Interviewer: The target is a PAS fold-3 domain-containing protein: MLKDRTSLAIMPMPLPTPAIGTWECELPFEHLTWSDEVYDLFELPRGMRITRSEALGFYTDESRAALETIRAGAIEKQESFTLDLEIHTALGKTRWVRITANIEYRDGVPHRLYGTKQDITAEKTEA

The starting nanobody, numbered sequentially along its chain, is: QVQLVESGGGLVQVGGSLRLSCVVSGSISFFIRMGWYRQAPGKRREMVADITILGVPNYAGSVKGRFTISRDNAKKTSYLQMNNVKPEDTGVYYCRLKGAYNYWGQGTQVTVSS

Structure prediction before any mutation:
Amino acid sequence: MLKDRTSLAIMPMPLPTPAIGTWECELPFEHLTWSDEVYDLFELPRGMRITRSEALGFYTDESRAALETIRAGAIEKQESFTLDLEIHTALGKTRWVRITANIEYRDGVPHRLYGTKQDITAEKTEA
Amino acid sequence: QVQLVESGGGLVQVGGSLRLSCVVSGSISFFIRMGWYRQAPGKRREMVADITILGVPNYAGSVKGRFTISRDNAKKTSYLQMNNVKPEDTGVYYCRLKGAYNYWGQGTQVTVSS
């Protein structure tokens, strides 16, 4: 619940806001484009060339299976989606990623997926 | 098509050393993670070690301090250095490349003689 209309005027806290990265995947050949924040999320050098097939290796087996199932269904049904998925980064850290995806169609043919990726590990680790 | 070929297995005496190699061939030019798994007779296949594209290793507790995993990205090769081997290290060792699919080699037998 992030809505709060009754808050008093308070100095902004210095806590960092999780960076939100953007991504695109052009179809049919699945060419990926990532913002710098997505590279940082996976702990890869920014601008490193990476295919979608290679990027799927960062997800746990369970998360990859869920992603592939939901993505395929969303393309078929022309629906956007949001998923919370677990990854192991290039440095071996466990993170949770919230992925949003929208699908762009051209003449009824899926042409491009695009959206955001955000580190939500703090939300998954309760204190 | 991706193929993984293991080599370096064989007979080794308790306390001895072996080095396993796994060469990757095929269309993949970038692989995020390579690993080694083993299977003893009558047991499930278990993780031994893996290593990320950036060279960060991870080890099963039973081999930590005795085994070292490494990779050579230019040669598309992963190595498993096995030192101070024990009888329980006996089994078939499989190379694994993780990506969109799990790619497995055919396995190489390691037998530790007591």
């Amino acid at each position: 619940m992030l809505k709060d209309r009754t808050s008093l005027a308070i100095m902004p806290m210095p806590l960092p806001t999780p960076a939100i990265g953007t991504w695109e995947c052009e179809l049919p050949f699945e060419h990926l484009t990532w913002s710098d924040e997505v590279y940082d999320l996976f702990e890869l050098p920014r601008g490193m060339r990476i295919t979608r097939s290679e990027a799927l290796g960062f997800y746990t087996d369970e998360s990859r299976a869920a992603l592939e199932t939901i993505r395929a269904g969303a393309i078929e049904k022309q629906e956007s989606f949001t998923l919370d998925l677990e990854i192991h980064t290039a440095l071996g850290k466990t993170r949770w990623v919230r992925i949003t995806a929208n699908i762009e169609y051209r003449d009824g043919v899926p042409h491009r997926l695009y959206g955001t990726k955000q580190d939500i590990t703090a939300e998954k680790t309760e204190a | 098509q991706v193929q993984l070929v293991e080599s370096g297995g064989g007979l080794v005496q308790v306390g001895g050393s072996l080095r396993l190699s796994c060469v990757v061939s095929g269309s993949i030019s970038f692989f995020i993670r390579m690993g080694w798994y083993r299977q003893a007779p009558g047991k499930r296949r278990e993780m031994v070690a893996d290593i990320t594209i950036l060279g960060v290793p991870n080890y099963a507790g039973s081999v930590k301090g005795r085994f070292t995993i490494s990779r050579d990205n230019a040669k598309k090769t992963s190595y498993l250095q096995m030192n101070n081997v024990k009888p329980e290290d006996t089994g078939v060792y499989y190379c694994r490349l993780k990506g969109a699919y799990n790619y497995w080699g055919q396995g190489t037998q390691v037998t530790v003689s007591s």

Designer: Every structure here is predicted, and every binding outcome is computed from those structures rather than measured.

Interviewer: How would mutating the binder's Leu54 to Lys change the interaction with the target?

Designer: It is predicted to weaken it greatly. Leu54, in CDR2, rests against the target's Ala90 and Leu91, and with lysine the binder has no reliable placement. A charged side chain probably suits that nonpolar patch poorly.

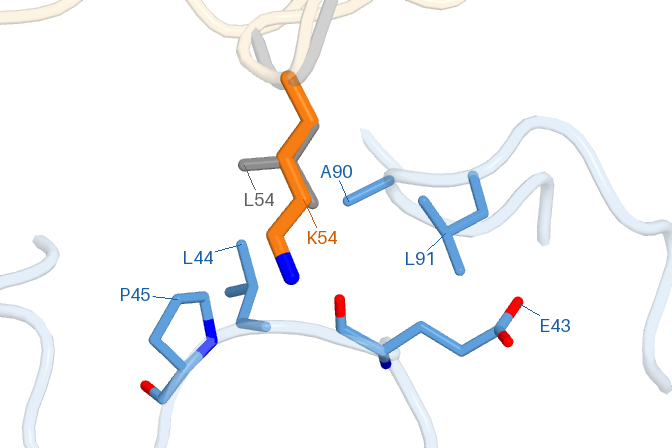
Leu54 to Lys, overlaid on the earlier pose, with the old side chain gray, the new one orange and target residues, including Ala90 and Leu91, blue. Here and below, any dashes link polar atoms that lie close in one sampled model; some don't hold up in repeat predictions, and the text doesn't count them.

Interviewer: Which binds more tightly, a Gly99 to Tyr variant or the starting design?

Designer: The starting design, by prediction. Gly99 in CDR3 only grazes the target's Leu56 and Gly57. The variant cannot be placed with confidence, perhaps because a ring crowds that helix.

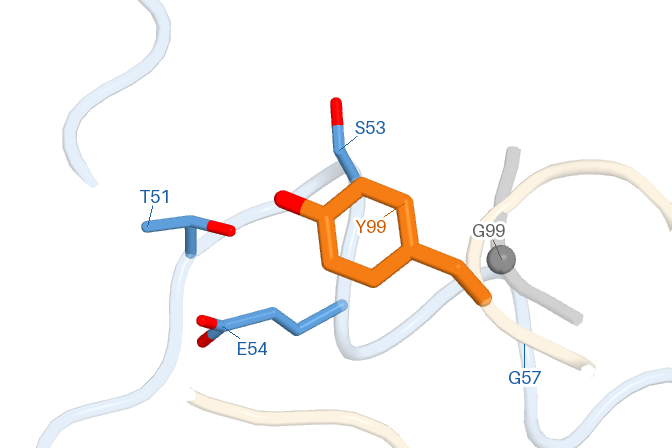
Gly99 to Tyr near the target's Ser53, Glu54 and Gly57.

Interviewer: Explain what Ala100 to Val does to binding.

Designer: It severely impairs predicted binding. Ala100 in CDR3 nestles against the target's Ser53 and Leu56, and its backbone hydrogen-bonds to Arg64. Valine yields no dependable pose, suggesting too little room for a branched side chain.

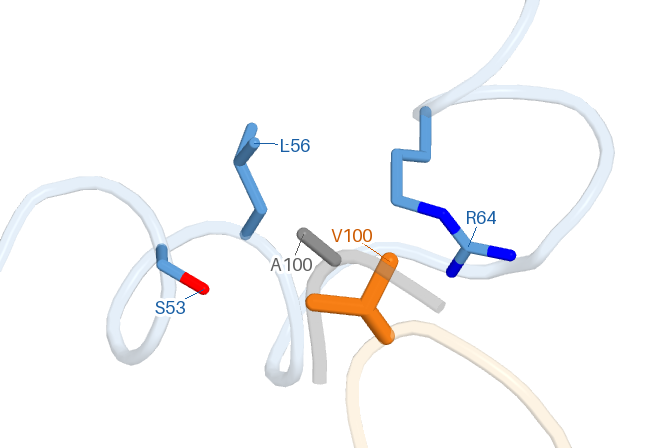
Ala100 to Val near the target's Ser53, Leu56 and Arg64.

Interviewer: How would Ile32 to Ala, Leu54 to Pro and Val56 to Lys together change the interaction?

Designer: They are expected to weaken it sharply. Ile32 in CDR1 meets the target's Phe58, while the two CDR2 residues cover its Ala90 and Leu91. The variant's placement is uncertain, and no single mutation can take the blame.

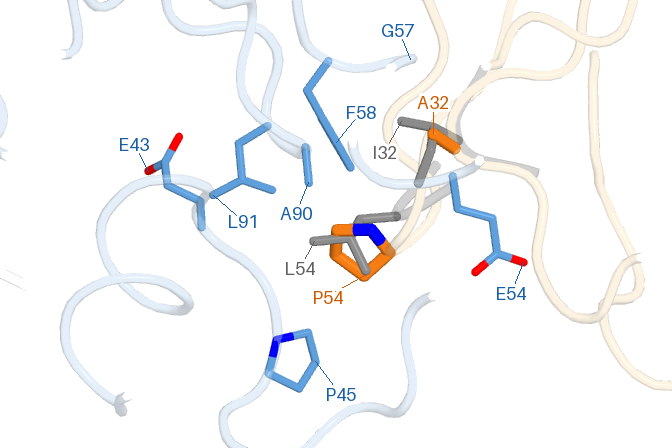
Leu54 to Pro and Ile32 to Ala near the target's Phe58, Ala90 and Leu91.

Interviewer: Compare Gly99 to Trp with the starting design: which binds more tightly?

Designer: The starting design, by a wide predicted margin. Glycine's light touch on the target helix gives way to no convincing pose. Tryptophan is larger than tyrosine and fares worse, which fits crowding.

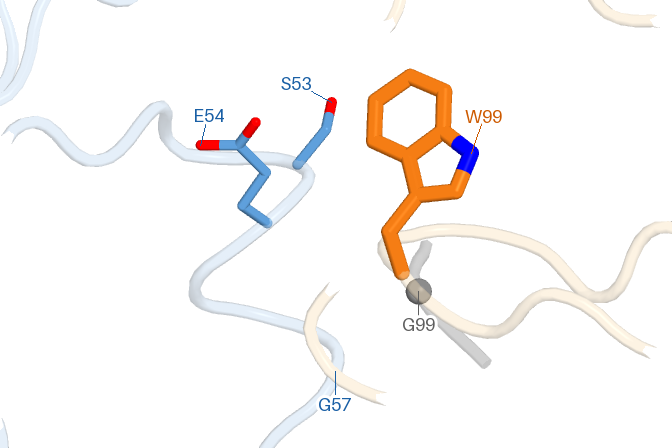
Gly99 to Trp near the target's Ser53, Glu54 and Gly57.

Interviewer: What does Ile53 to Leu do to binding?

Designer: It greatly enhances predicted binding, and this variant becomes the current lead. Isoleucine in CDR2 merely brushes the target's Leu44 and Ala90, whereas leucine settles against Ala90. Hydrogen bonds involving backbone atoms also appear from the binder's Ser29, Leu54 and Lys98 to the target's Glu54, Ala90 and Gly57, respectively. Moving the branch farther from the backbone may let the loop seat better.

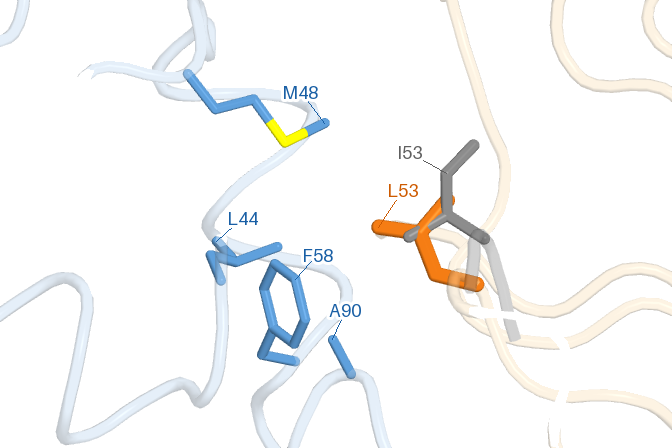
Ile53 to Leu near the target's Leu44, Met48, Phe58 and Ala90.

Interviewer: How would adding Phe30 to Val, Ile32 to Pro and Gly99 to Leu change the interaction?

Designer: It would weaken it, according to the prediction. In CDR1, Val30 gives up phenylalanine's contacts with the target's Met48 and Ile50, but reaches Phe58 and bonds through its backbone to Glu54. Pro32 keeps isoleucine's partners, and Leu99 meets the target's Glu54. The binder's Ser29 and Lys98 lose their new hydrogen bonds, though its Arg96 gains a salt bridge to the target's Asp61. The individual effects cannot be separated.

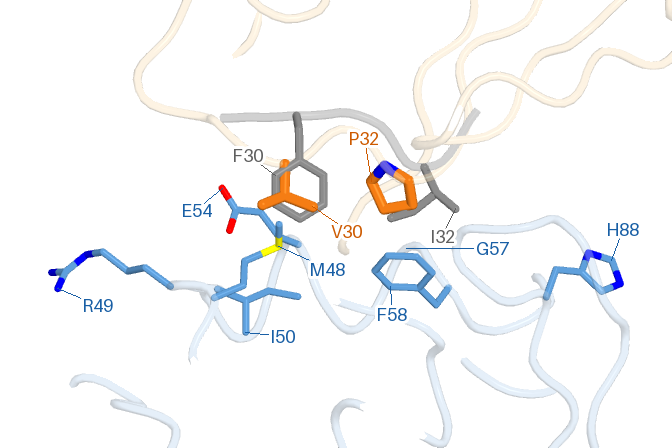
Phe30 to Val and Ile32 to Pro near the target's Met48, Ile50, Glu54 and Phe58.

Interviewer: Which binds more tightly, Ile32 to Pro alone or the current lead?

Designer: The current lead is predicted to, by far. Both residues lie against the target's Gly57 and Phe58, but with proline the binder's Lys98 loses its hydrogen bonds to the target backbone at Gly57 and Tyr59. In this setting, the rigid ring may shift how the loops sit.

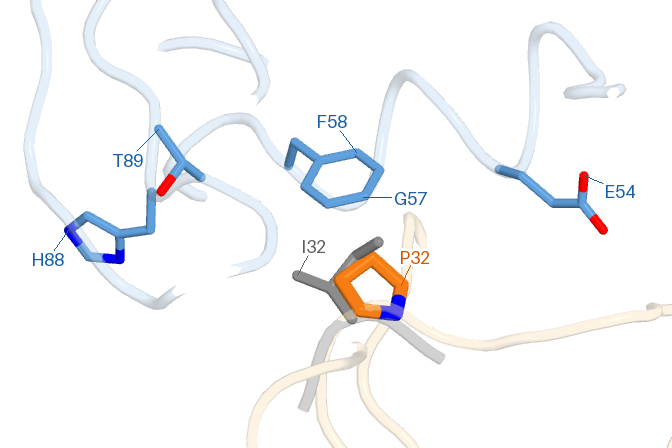
Ile32 to Pro near the target's Gly57 and Phe58.

Interviewer: Explain what Asn102 to Glu does to binding.

Designer: It enhances computed binding and is carried forward. Asn102 in CDR3 hydrogen-bonds to the target's Asp61, while glutamate finds no lasting partner. The binder's Lys98 also loses those same backbone bonds, and its Tyr101 leaves the target's Arg64. These contacts do not explain the gain.

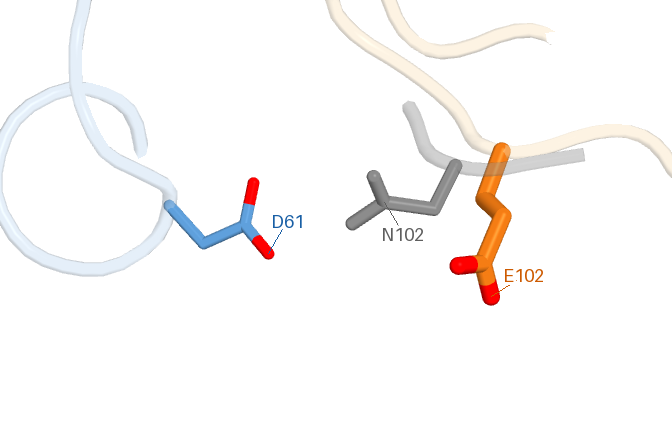
Asn102 to Glu near the target's Asp61.

Interviewer: How would Thr52 to Val change the interaction?

Designer: It is predicted to weaken it greatly. Thr52 in CDR2 hydrogen-bonds to the backbone of the target's Ala90 and touches Leu91. Valine keeps the touch but loses the bond, and the binder's Val56 slips off Leu91. Since the two side chains are similar in shape, the hydroxyl is probably what matters.

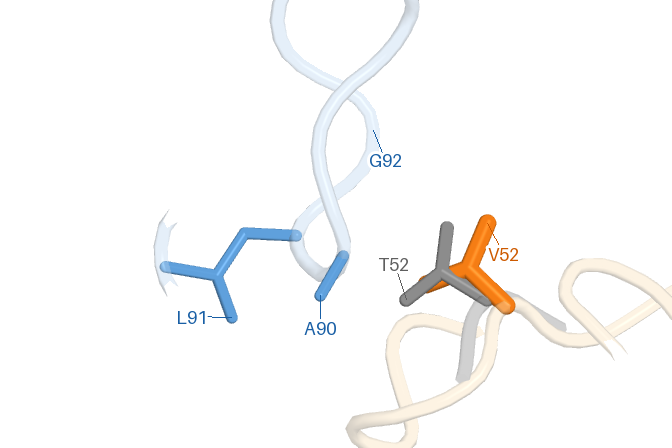
Thr52 to Val near the target's Ala90, Leu91 and Gly92.

Interviewer: With Glu102 in place, compare Phe30 to Val, Ile32 to Pro and Gly99 to Leu with the current lead. Which binds more tightly?

Designer: The current lead, by a large computed margin. Val30 gains a backbone bond to the target's Glu54 but abandons Met48, Ile50 and Phe58, while Pro32 preserves the old contacts. Leu99 reaches the target's Glu54 and Arg64, yet the binder's Ser29, Thr52 and Ala100 each lose an interaction. The interface may be shifting as a whole.

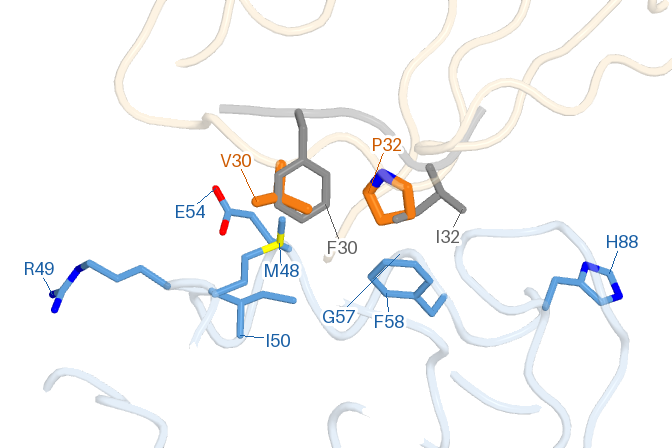
Phe30 to Val and Ile32 to Pro beside the target's Met48, Ile50, Glu54 and Phe58.

Interviewer: What do Phe30 to Val, Ile32 to Pro and Glu102 to Thr do together?

Designer: They enhance predicted binding, and all three join the current lead. Val30 loses the target's Ile50 but retains Met48, Glu54 and Phe58, adding a backbone bond to Glu54 as the binder's Ser29 loses a bond there. Pro32 still covers the target's Gly57 and Phe58, and Thr102, like glutamate, has no stable contact. No mutation earns the credit alone. Proline by itself hurts an earlier lead, so its effect seems to depend on context.

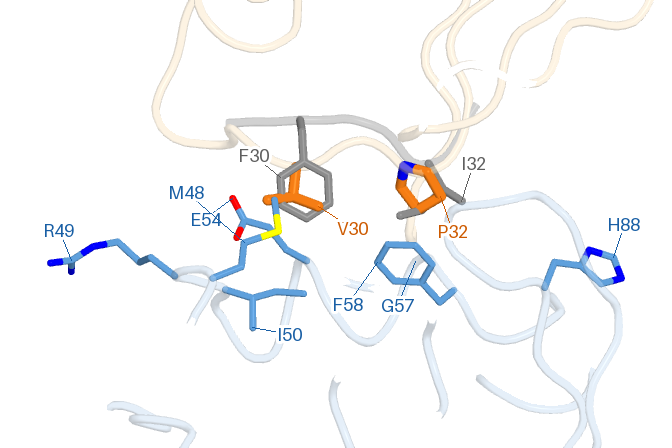
Phe30 to Val and Ile32 to Pro with the target's Met48, Glu54, Gly57 and Phe58.

Interviewer: How would Pro32 to Lys change the interaction?

Designer: It is expected to weaken it drastically. Proline sits on the target's Gly57 and Phe58, whereas lysine leaves no trustworthy pose. That nonpolar helix face probably cannot accommodate a long, charged side chain.

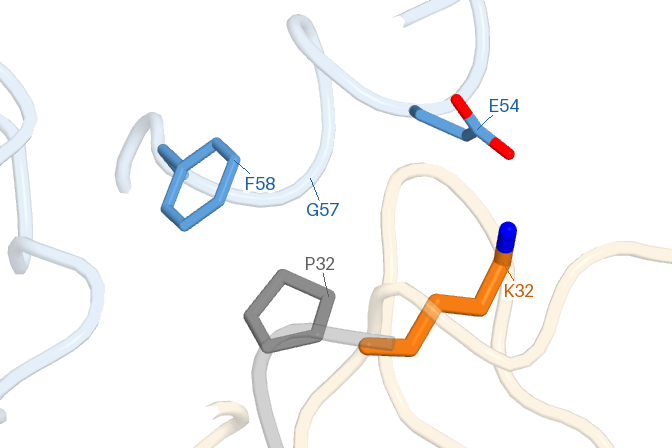
Pro32 to Lys near the target's Glu54, Gly57 and Phe58.

Interviewer: Which binds more tightly, the Ala100 to Gly variant or the current lead?

Designer: The current lead, as modelled. Glycine keeps the backbone bond to the target's Arg64 but loses alanine's packing against Leu56 and Arg64. Taken with the valine result, this suggests a space about the size of a methyl group.

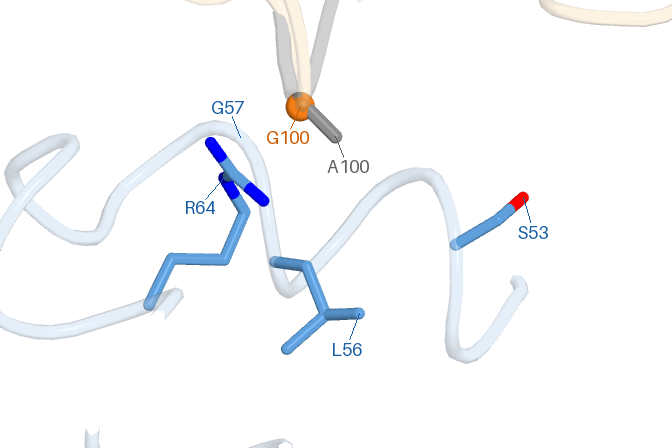
Ala100 to Gly near the target's Leu56 and Arg64.

Interviewer: Explain what Leu54 to Phe does to binding.

Designer: It impairs predicted binding. The ring keeps the packing and backbone bond with the target's Ala90, but trades Leu91 for Leu44 and Pro45. Being nonpolar is apparently not enough, and leucine's shape may fit Leu91 better.

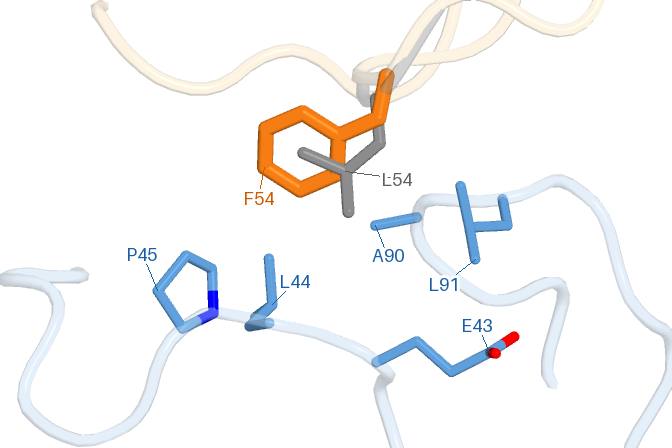
Leu54 to Phe near the target's Leu44, Pro45, Ala90 and Leu91.

Interviewer: How would Gly99 to Ala change the interaction?

Designer: It likely wouldn't change predicted binding, so glycine stays. Both residues only skim the target's Gly57. Around the target's Arg64, the binder's Tyr101 gains contact and its positively charged Lys98 is no longer close, with no net benefit. A methyl group seems to be tolerated.

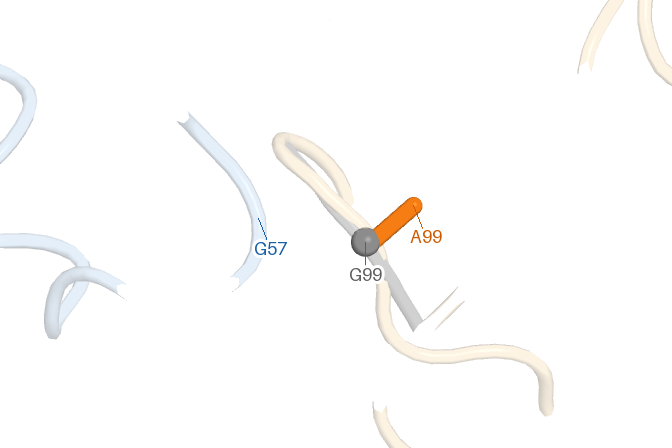
Gly99 to Ala near the target's Gly57.

Interviewer: Compare a variant carrying Leu54 to Arg, Val56 to Thr and Gly99 to Phe with the current lead. Which binds more tightly?

Designer: The current lead is predicted to bind far more tightly. The variant has no reliable placement. It makes both residues resting on the target's Leu91 more polar and adds bulk beside the target's Gly57, and any of those changes could contribute.

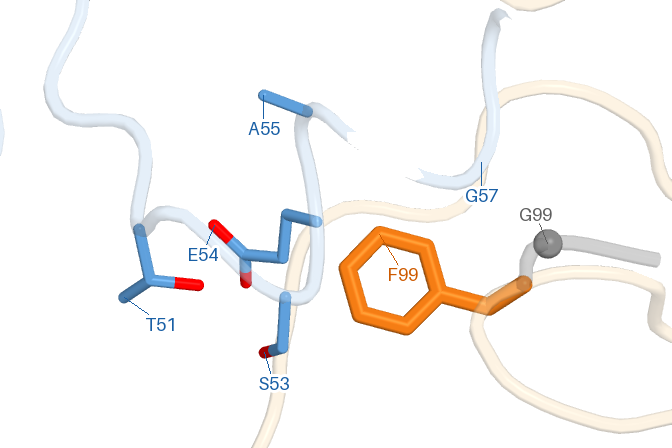
Gly99 to Phe, overlaid on the earlier pose, near the target's Ser53, Glu54 and Gly57.

Interviewer: Which design is best overall?

Designer: The one carrying Phe30 to Val, Ile32 to Pro, Ile53 to Leu and Asn102 to Thr, reached by way of Glu. It is predicted to bind far better than the start, with a confidently modelled interface: QVQLVESGGGLVQVGGSLRLSCVVSGSISVFPRMGWYRQAPGKRREMVADITLLGVPNYAGSVKGRFTISRDNAKKTSYLQMNNVKPEDTGVYYCRLKGAYTYWGQGTQVTVSS

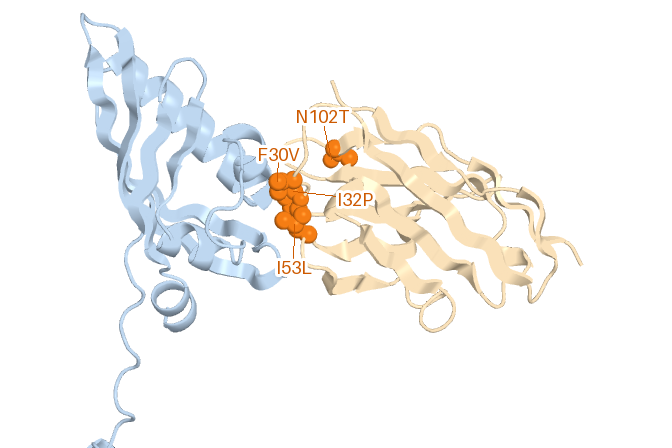
The final complex, with the target pale blue, the binder pale orange and side chains that differ from the start as orange spheres.

Interviewer: What does this target want from a binder?

Designer: The predictions favor close nonpolar packing backed by hydrogen bonds to backbone atoms. At the target's Ala90 and Leu91 loop, they favor the binder's Thr52 with its hydroxyl, leucines at 53 and 54, and Val56 alongside.

Along the target's helical surface, the binder's Val30 and Pro32 cover Glu54, Gly57 and Phe58, although that pair is favored only in the variant with Gly99 and Thr102. The binder's Lys98 forms a salt bridge with the target's Asp61, and alanine at 100 suits the target's Leu56 and Arg64 better than glycine or valine does.

The predictions argue against lysine at binder positions 32 or 54, phenylalanine at 54, losing the hydroxyl at 52, and large rings at 99, where they favor glycine or alanine.